Reading a minibinder's interface with a Salinimicrobium lipocalin

The surface this binder covers is mostly beta strand, rich in aromatic and other nonpolar side chains, with loops that contribute a tyrosine and a tryptophan. It belongs to a lipocalin family protein from Salinimicrobium. All structures and binding effects here are computational predictions, with no experimental measurements behind them.

Target sequence: MRALKIMLFLTALVSFVSCSKEENDPELETEMLLGEWHLEEFNYSGTNVYSAGNETASVSYTGEAVEIDFETVFLKDGTYITVGTYTIILTSTAEGETAVEEFTYSDINTTGTYSIEDNKITTTHEQEYPGQEMIAEISEGVIKELTPNRLILTYEYSGTTEVWGMEVEVNTNVIQIFSR

Starting binder, 73 residues: MSKARKLLLVAYYLNQYIFRKYFFNPFSSFFFPSSSLDFSEDEEEFLKNLFEFLKRFLSEEEAREVMKEIFGV

The predicted pose of the binder on its target:
């Protein structure tokens, strides 16, 4: 009993002393990530460049989530669930002209997988697109903060795609802040 | 109206269209698989909605010119 109690005490002490190194430990970050998180902030900004023939048009934008009632649950089996609703206020500017649009995303209920490596979180979500096979969407983010009650994720995206036959170069930064 | 201006107005619409349709999940706040994005709405509905958007800024004749020059319709 004495030796066992001493070893349990020393084990707990060693674990406590390793806290700063454990911030980069995949097992500790996964363990702290588990459970329910309430979305508090979801903001993005960026610039998209649209091309048709020899002409281009650049649109800069910001998005801000409001009226947020949205949760994410990270599960031990490497899956996540998202449930809820929020409204995005999108502000777009091009050539000095500004437009403001409001979009409400209701009854969100999605699932996917996640993994963590070196303060990076990778999430997947399967999506069907018309005329295409089922495609897994993959997001790679950075865990900027993870405490027992606060989670901050950031994403940076840069890529080129097409929308209705128009080429689009996308550059977007995203921040998401959760609490519990 | 210049071709650059016509493209700018279409780009405004496409920009909000992308965000309206694609950002339904914070973890899919990423864009754009490497393939083309074809939304579930049919082309006719997309073009109709774009035309109505353009008419907020343009005369009907000007909006028709944009549709023809940018989308060939």
């Amino acid at each position: 009993m004495r030796a066992l109690k001493i070893m349990l005490f020393l084990t707990a002490l060693v674990s406590f002393v390793s806290c700063s190194k454990e911030e980069n430990d995949p097992e500790l970050e996964t363990e702290m990530l588990l459970g329910e998180w309430h979305l508090e902030e979801f903001n993005y900004s960026g610039t998209n460049v649209y091309s048709a023939g020899n002409e281009t048009a650049s649109v800069s934008y910001t998005g801000e989530a409001v009226e947020i009632d949205f949760e994410t649950v990270f599960l031990k089996d490497g899956t996540y669930i998202t449930v809820g609703t929020y409204t995005i206020i999108l502000t777009s500017t091009a050539e000095g002209e500004t437009a403001v649009e409001e979009f409400t995303y209701s009854d969100i209920n999605t699932t996917g997988t996640y993994s963590i490596e070196d303060n990076k979180i990778t999430t997947t979500h399967e999506q069907e697109y018309p005329g295409q096979e089922m495609i897994a969407e993959i997001s790679e983010g950075v865990i900027k903060e993870l405490t027992p009650n606060r989670l901050i994720l950031t994403y940076e995206y840069s890529g080129t795609t097409e929308v209705w036959g128009m080429e689009v170069e996308v550059n977007t930064n995203v921040i998401q802040i959760f609490s519990r | 109206m210049s071709k650059a201006r016509k493209l700018l107005l279409v780009a405004y619409y496409l920009n909000q269209y992308i965000f309206r349709k694609y950002f339904f999940n914070p973890f899919s706040s990423f864009f754009f698989p490497s393939s083309s994005l074809d939304f579930s709405e049919d082309e006719e509905e997309f073009l109709k909605n774009l035309f109505e958007f353009l008419k907020r800024f343009l005369s009907e004749e000007e909006a028709r010119e944009v549709m023809k020059e940018i989308f060939g319709v």

The binder lays its first helix across the strands, continues into a long, phenylalanine-rich loop, and brings its second helix alongside target Trp164. In each round a script makes changes to the incumbent, the best design so far. Changes are always in the binder, and the partners they touch are labelled as target residues.

1. The change p.Arg20Lys replaces a first-helix arginine that rests against target Phe103. It is predicted to be harmless, with no real gain, so the starting design stays. Lysine keeps that contact, probably because either long side chain can lay its methylene groups against a ring.

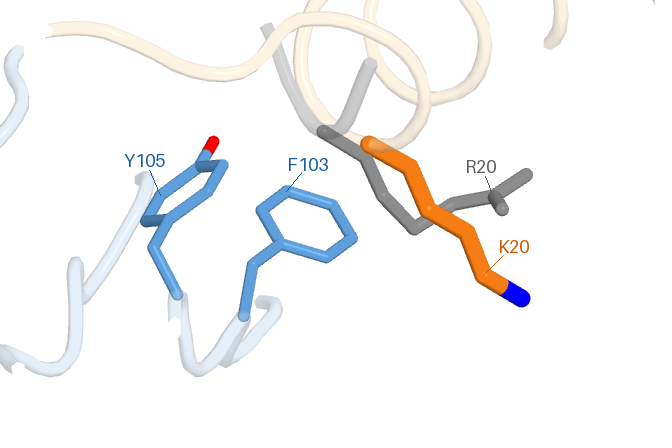
Close-up of p.Arg20Lys with target Phe103 and Tyr105, showing the old side chain in gray, the new one in orange and target residues in blue. Each close-up shows one of several predicted models, with close polar atoms joined by dashes; the description keeps to bonds found in a majority of the models.

2. This round combines p.Phe19His, p.Leu37Phe, p.Glu43Ile and p.Phe46His. Phe19, in the first helix, sits against target Tyr44, Tyr61 and Leu90; loop residue Leu37 touches target Tyr129; and the second-helix pair contacts target Trp164. The modelled interface deteriorates, and the set is dropped. His19 keeps its neighbours and hydrogen-bonds to target Tyr44, Phe37 moves to target Val163, and Ile43 and His46 stay on the tryptophan, though binder Tyr17 loses its hydrogen bond there. Putting polar rings in nonpolar surroundings may cost something, but no single change can be blamed.

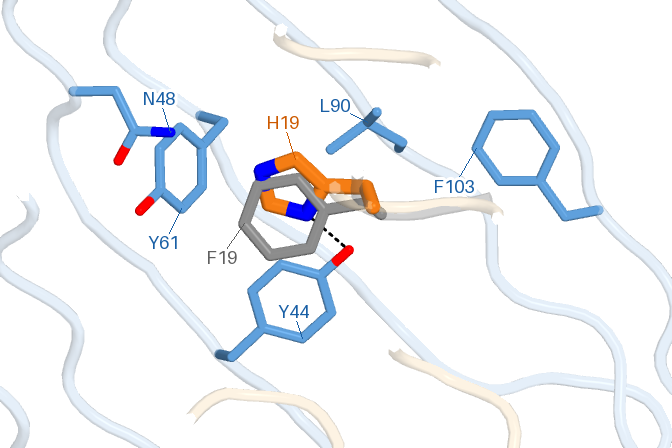
Close-up of p.Phe19His with target Tyr44, Asn48, Tyr61, Leu90 and Phe103.

3. With p.Phe27Tyr, a hydroxyl is added to a loop ring nestled among target Thr72, Phe74, Tyr80 and Thr82. The variant performs about equally in silico and is not kept. Tyr27 hydrogen-bonds to target Thr72 and exchanges target Phe74 for Tyr155. The new bond may simply repay the cost of taking a hydroxyl out of water.

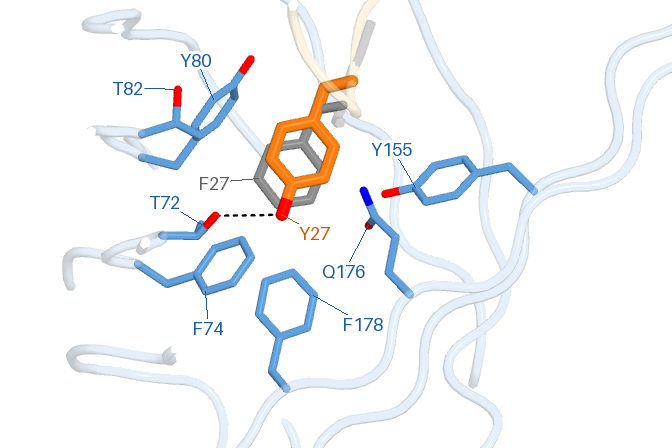
Close-up of p.Phe27Tyr with target Thr72, Phe74, Tyr80, Thr82 and Tyr155.

4. In the third helix, p.Phe71Gln replaces a ring that only grazes target Trp164. This is predicted to be harmful, and Phe71 stays. Glutamine finds no lasting partner, and binder Leu7 loses target Ala52. So faint an original contact hardly explains the result; perhaps the ring also supports the binder's own helical packing.

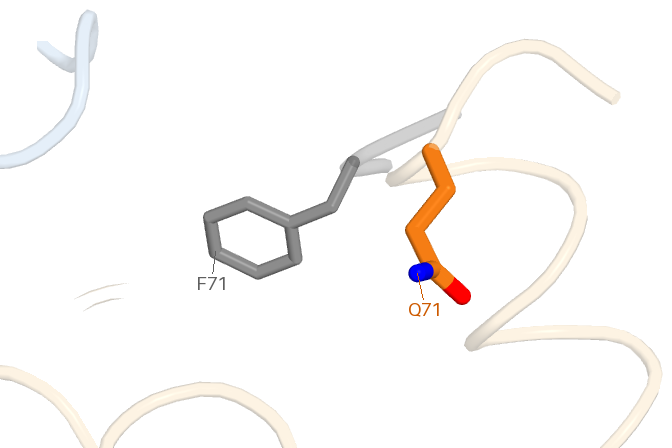
Close-up of p.Phe71Gln, with the old binder laid onto the new pose and no target residue near enough to draw.

5. Here p.Phe19Met, p.Phe30Asn, p.Asp38Ile and p.Arg56Asn come together. Phe19 occupies its tyrosine-lined site, and loop residue Phe30 touches target Ser139 and Tyr157. Asp38 brushes the target's Tyr129 loop, while second-helix Arg56 forms a salt bridge with target Glu101. The variant underperforms in silico and is discarded. The pose shifts: Met19 keeps both tyrosines but loses target Leu90, Asn30 hydrogen-bonds to target Glu137, and positions 38 and 56 have no stable partners. Reduced nonpolar packing is a plausible cause, though the effects cannot be separated.

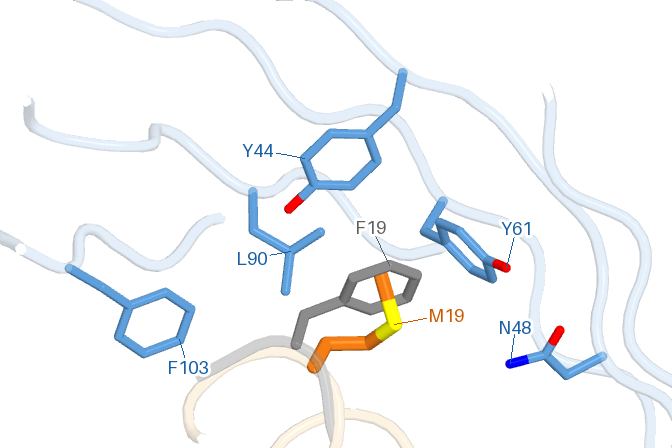
Close-up of p.Phe19Met with target Tyr44, Asn48, Tyr61, Leu90 and Phe103.

6. The set p.Phe19Asn, p.Phe27Met, p.Asp38Ser and p.Arg56Phe again alters the ring beside target Tyr44, the light loop contact and the salt bridge, along with the ring beside target Tyr80. The modelled interface holds level, and the incumbent remains. Asn19 hydrogen-bonds to target Tyr44, Met27 lies against target Tyr80 and Phe178, and Ser38 and Phe56 make no steady contact. Neither ring nor the salt bridge seems indispensable, although gains could be masking losses.

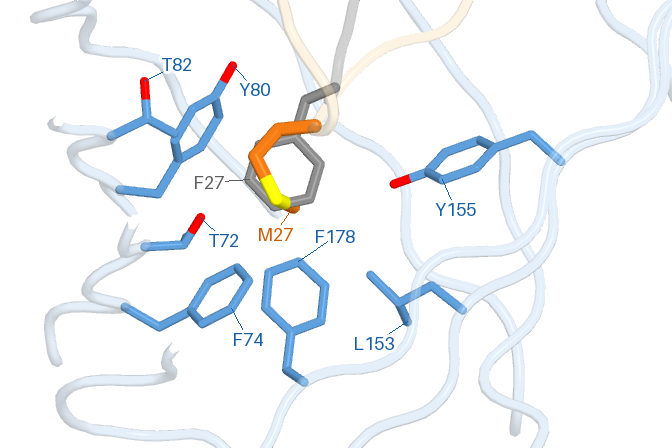
Close-up of p.Phe27Met with target Thr72, Phe74, Tyr80, Thr82, Leu153 and Phe178.

7. This round tries p.Tyr12Asp, p.Leu14Phe, p.Phe24Val and p.Phe71Leu. In the first helix, Tyr12 covers target Ser92, Ala94 and Ala99 and hydrogen-bonds to the backbone of target Glu97, while Leu14 meets target Tyr50 and Met166. Phe24 touches target His125, and Phe71 skims target Trp164. The modelled interface deteriorates sharply, and the set is rejected. No reliable placement emerges, so new contacts cannot be read. Aspartate near the target's acidic Glu97 and Glu101 is one suspect, and crowding by Phe14 is another.

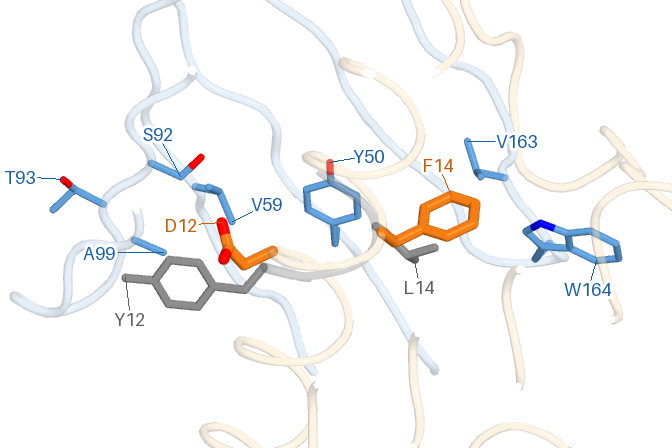
Close-up of p.Tyr12Asp and p.Leu14Phe, laid onto the earlier design's pose, with target Tyr50, Val59, Ser92, Ala99 and Trp164.

8. The pair p.Phe23Pro and p.Ile70Phe alters the loop and the third helix. Phe23 contacts target Phe42 and Tyr44, with a backbone hydrogen bond to target Tyr86, whereas Ile70 scarcely reaches target Met166. The variant outperforms the incumbent in silico and takes its place. In a shifted pose, Pro23 lies against target Tyr105, Phe70 reaches target Ala52 and Met166, and binder Gln16 hydrogen-bonds to target Ser92 and Glu101. Proline may usefully restrict the loop while the larger ring fills a gap, but neither is tested alone.

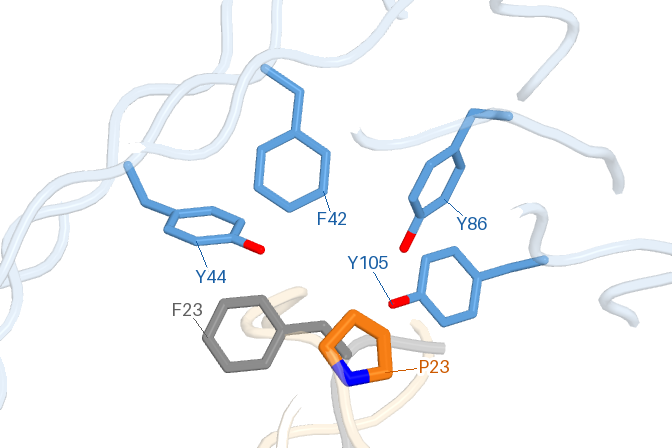
Close-up of p.Phe23Pro with target Phe42, Tyr44, Tyr86 and Tyr105.

9. Next come p.Phe24Pro, p.Pro33Leu, p.Glu41Lys and p.Glu43Lys. In the loop, Phe24 now touches target Tyr44 and Tyr157, and Pro33 is at the fringe of target Thr161. In the second helix, Glu41 grazes target Trp164 and Glu43 rests on it. The modelled interface improves, and the whole set is carried forward. Pro24 retains target Tyr44, Leu33 settles against target Gly159, Thr161 and Val170, Lys41 brushes target Gly131, and Lys43 stays on the tryptophan. A stiffer loop, extra nonpolar contact and less negative charge facing an acidic target could each contribute.

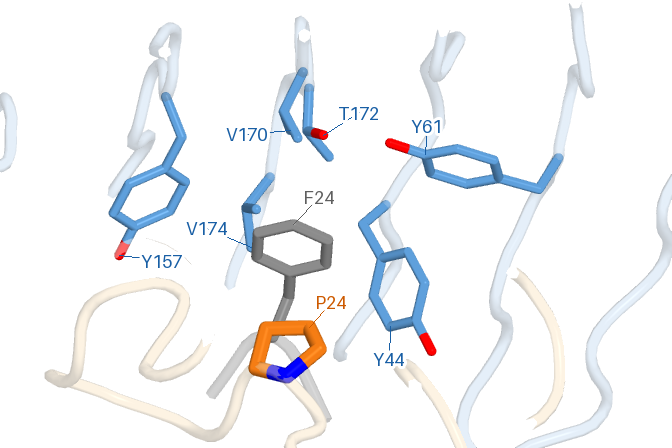
Close-up of p.Phe24Pro with target Tyr44, Tyr61, Tyr157, Val170, Thr172 and Val174.

10. Both p.Ser28Asn and p.Phe30Lys fall in the loop. Ser28 touches target His125 and bonds through its backbone to target Tyr157; Phe30 covers target Tyr157, Val170 and Thr172. The pair is predicted to be harmless but no better, and is left behind. Asn28 keeps only the histidine contact, while Lys30 hydrogen-bonds to the backbone of target Ile138. Fresh packing by binder Ser29 and Leu37 may offset the missing ring.

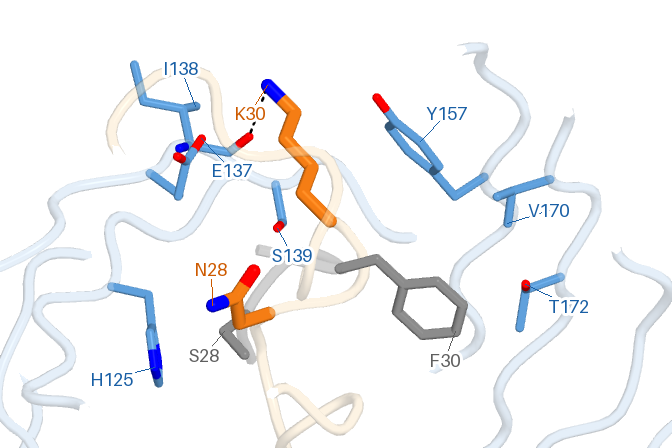
Close-up of p.Phe30Lys and p.Ser28Asn with target His125, Ile138, Tyr157, Val170 and Thr172.

11. This round brings p.Leu8Asn, p.Phe19Tyr, p.Asn25Ile and p.Phe46Tyr. First-helix Leu8 touches target Ala57, Ala94 and Glu95, and Phe19 still meets target Tyr44, Tyr61 and Leu90. Loop residue Asn25 makes only glancing contacts, and Phe46 leans on target Trp164. In silico the result is a tie, so the incumbent stands. Asn8 retains only target Glu95, Tyr19 loses the leucine but hydrogen-bonds to target Asn48 and Tyr61, and Ile25 and Tyr46 behave like their predecessors. New polar bonds may balance lost packing.

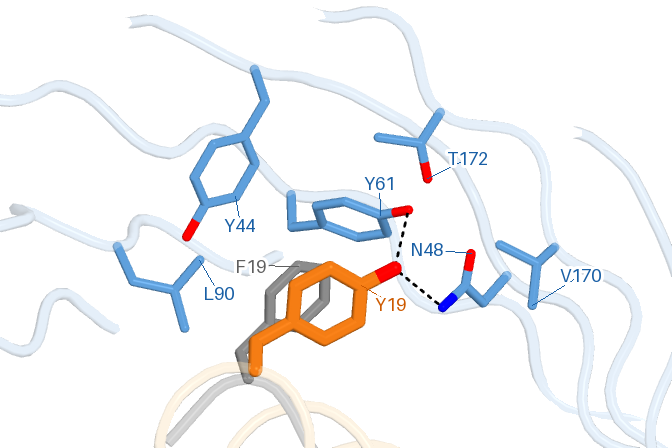
Close-up of p.Phe19Tyr with target Tyr44, Asn48, Tyr61 and Leu90.

12. The change p.Phe71Trp enlarges a third-helix ring that by now rests on target Trp164. The modelled interface is essentially as good as before, and phenylalanine is retained. Trp71 touches target Met166 and hydrogen-bonds to the backbone of target Trp164. Taken with round 4, this suggests that a large nonpolar side chain suits the position, with no reward for extra size.

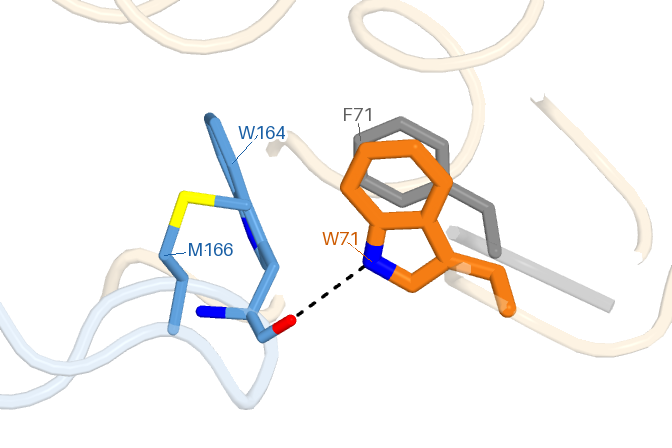
Close-up of p.Phe71Trp with target Trp164 and Met166.

13. With p.Ala11Tyr and p.Phe30Thr, one side chain grows and another shrinks. Ala11 faces target Tyr50 from the first helix, and Phe30 spans target Tyr157, Val170 and Thr172. The pair is predicted to be very harmful and is rejected. Tyr11 reaches target Val59 and Ser92 as well, but the pose shifts, binder Leu7 loses target Thr56 and Met166, and Thr30 has no steady partner. Since round 10 tolerates losing Phe30, I suspect the tyrosine wedges the helix out of place, though threonine may share the blame.

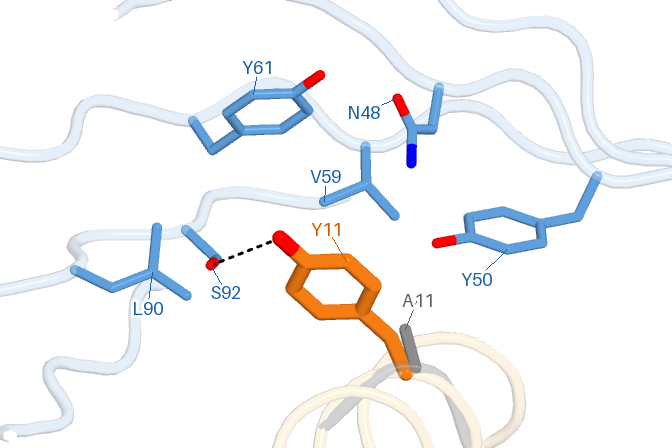
Close-up of p.Ala11Tyr, with the old binder laid onto the new pose, showing target Asn48, Tyr50, Val59, Tyr61, Leu90 and Ser92.

14. At the start of the second helix, p.Ser40Glu replaces a serine in marginal contact with target Trp164. The change is predicted to be helpful and joins the incumbent. Glutamate is just as marginal, so its own contacts do not explain the gain. Elsewhere, binder Tyr12 picks up target Ser92, the Arg20 backbone bonds to target Tyr105, and Phe31 reaches target Ala136. Glutamate often suits a helix's first turn, so the benefit may be indirect.

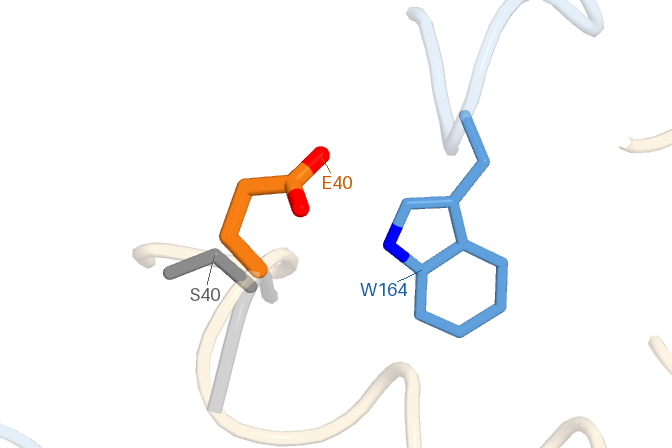
Close-up of p.Ser40Glu with target Trp164.

15. The change p.Tyr22Phe removes the hydroxyl from a loop ring lying against target Tyr129. It is predicted to be neutral, and Tyr22 stays. Phenylalanine preserves the contact, which suggests that the ring does the work here.

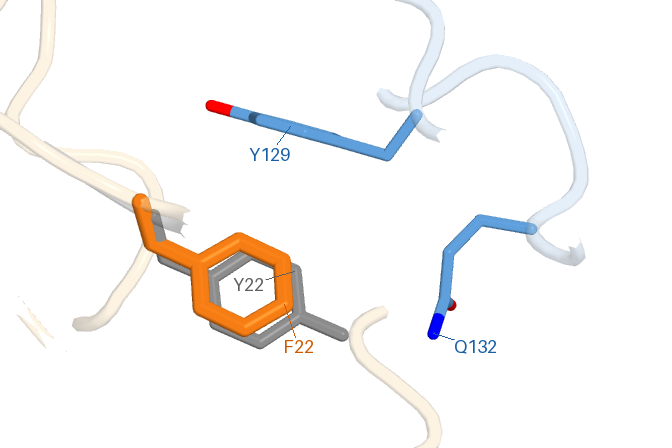
Close-up of p.Tyr22Phe with target Tyr129 and Gln132.

The best design is the incumbent from round 14, carrying p.Phe23Pro, p.Phe24Pro, p.Pro33Leu, p.Ser40Glu, p.Glu41Lys, p.Glu43Lys and p.Ile70Phe. It far outperforms the starting design in silico, and its interface is predicted with confidence.

Final binder: MSKARKLLLVAYYLNQYIFRKYPPNPFSSFFFLSSSLDFEKDKEEFLKNLFEFLKRFLSEEEAREVMKEFFGV

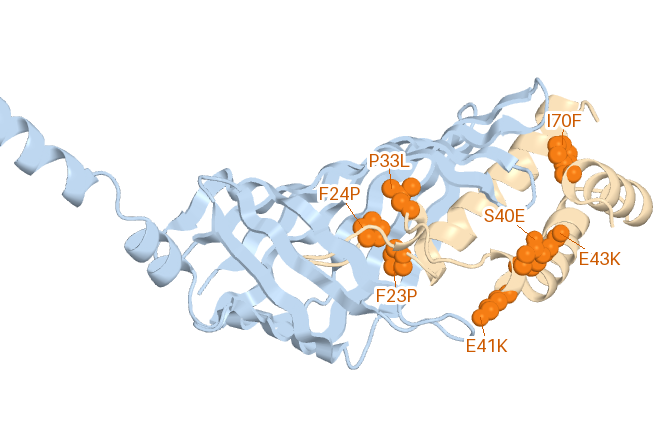
The whole final complex, with the target in pale blue, the binder in pale orange and side chains that differ from the start as orange spheres.

So what does this target want? The predictions favor a first helix that fits closely around target Tyr50, with small Ala11, nonpolar Leu7 and Leu14, and hydrogen bonding from Asn15 and Gln16. Binder position 19 sits well as phenylalanine or tyrosine beside target Tyr44 and Tyr61, while position 20 accepts either long basic side chain.

In the loop, the predictions favor prolines at 23 and 24 and leucine at 33, each adopted as part of a group. Binder position 27 suits a bulky, largely nonpolar side chain near target Tyr80, position 22 takes either ring tested, and phenylalanines at 30 to 32 cover the strands, although 30 has some latitude. Target Trp164 is surrounded by binder Tyr17, Phe39, Lys43, Phe46 and Phe71, with Phe70 on target Ala52 and Glu40 apparently helping indirectly.

The clearest thing to avoid is trading the ring at 71 for glutamine. Bulk at 11 or 14 and an acid at 12 are also suspect, though they appear only in combinations. Simply adding a hydrogen bond, as at 27 or 71, brings no predicted gain in binding.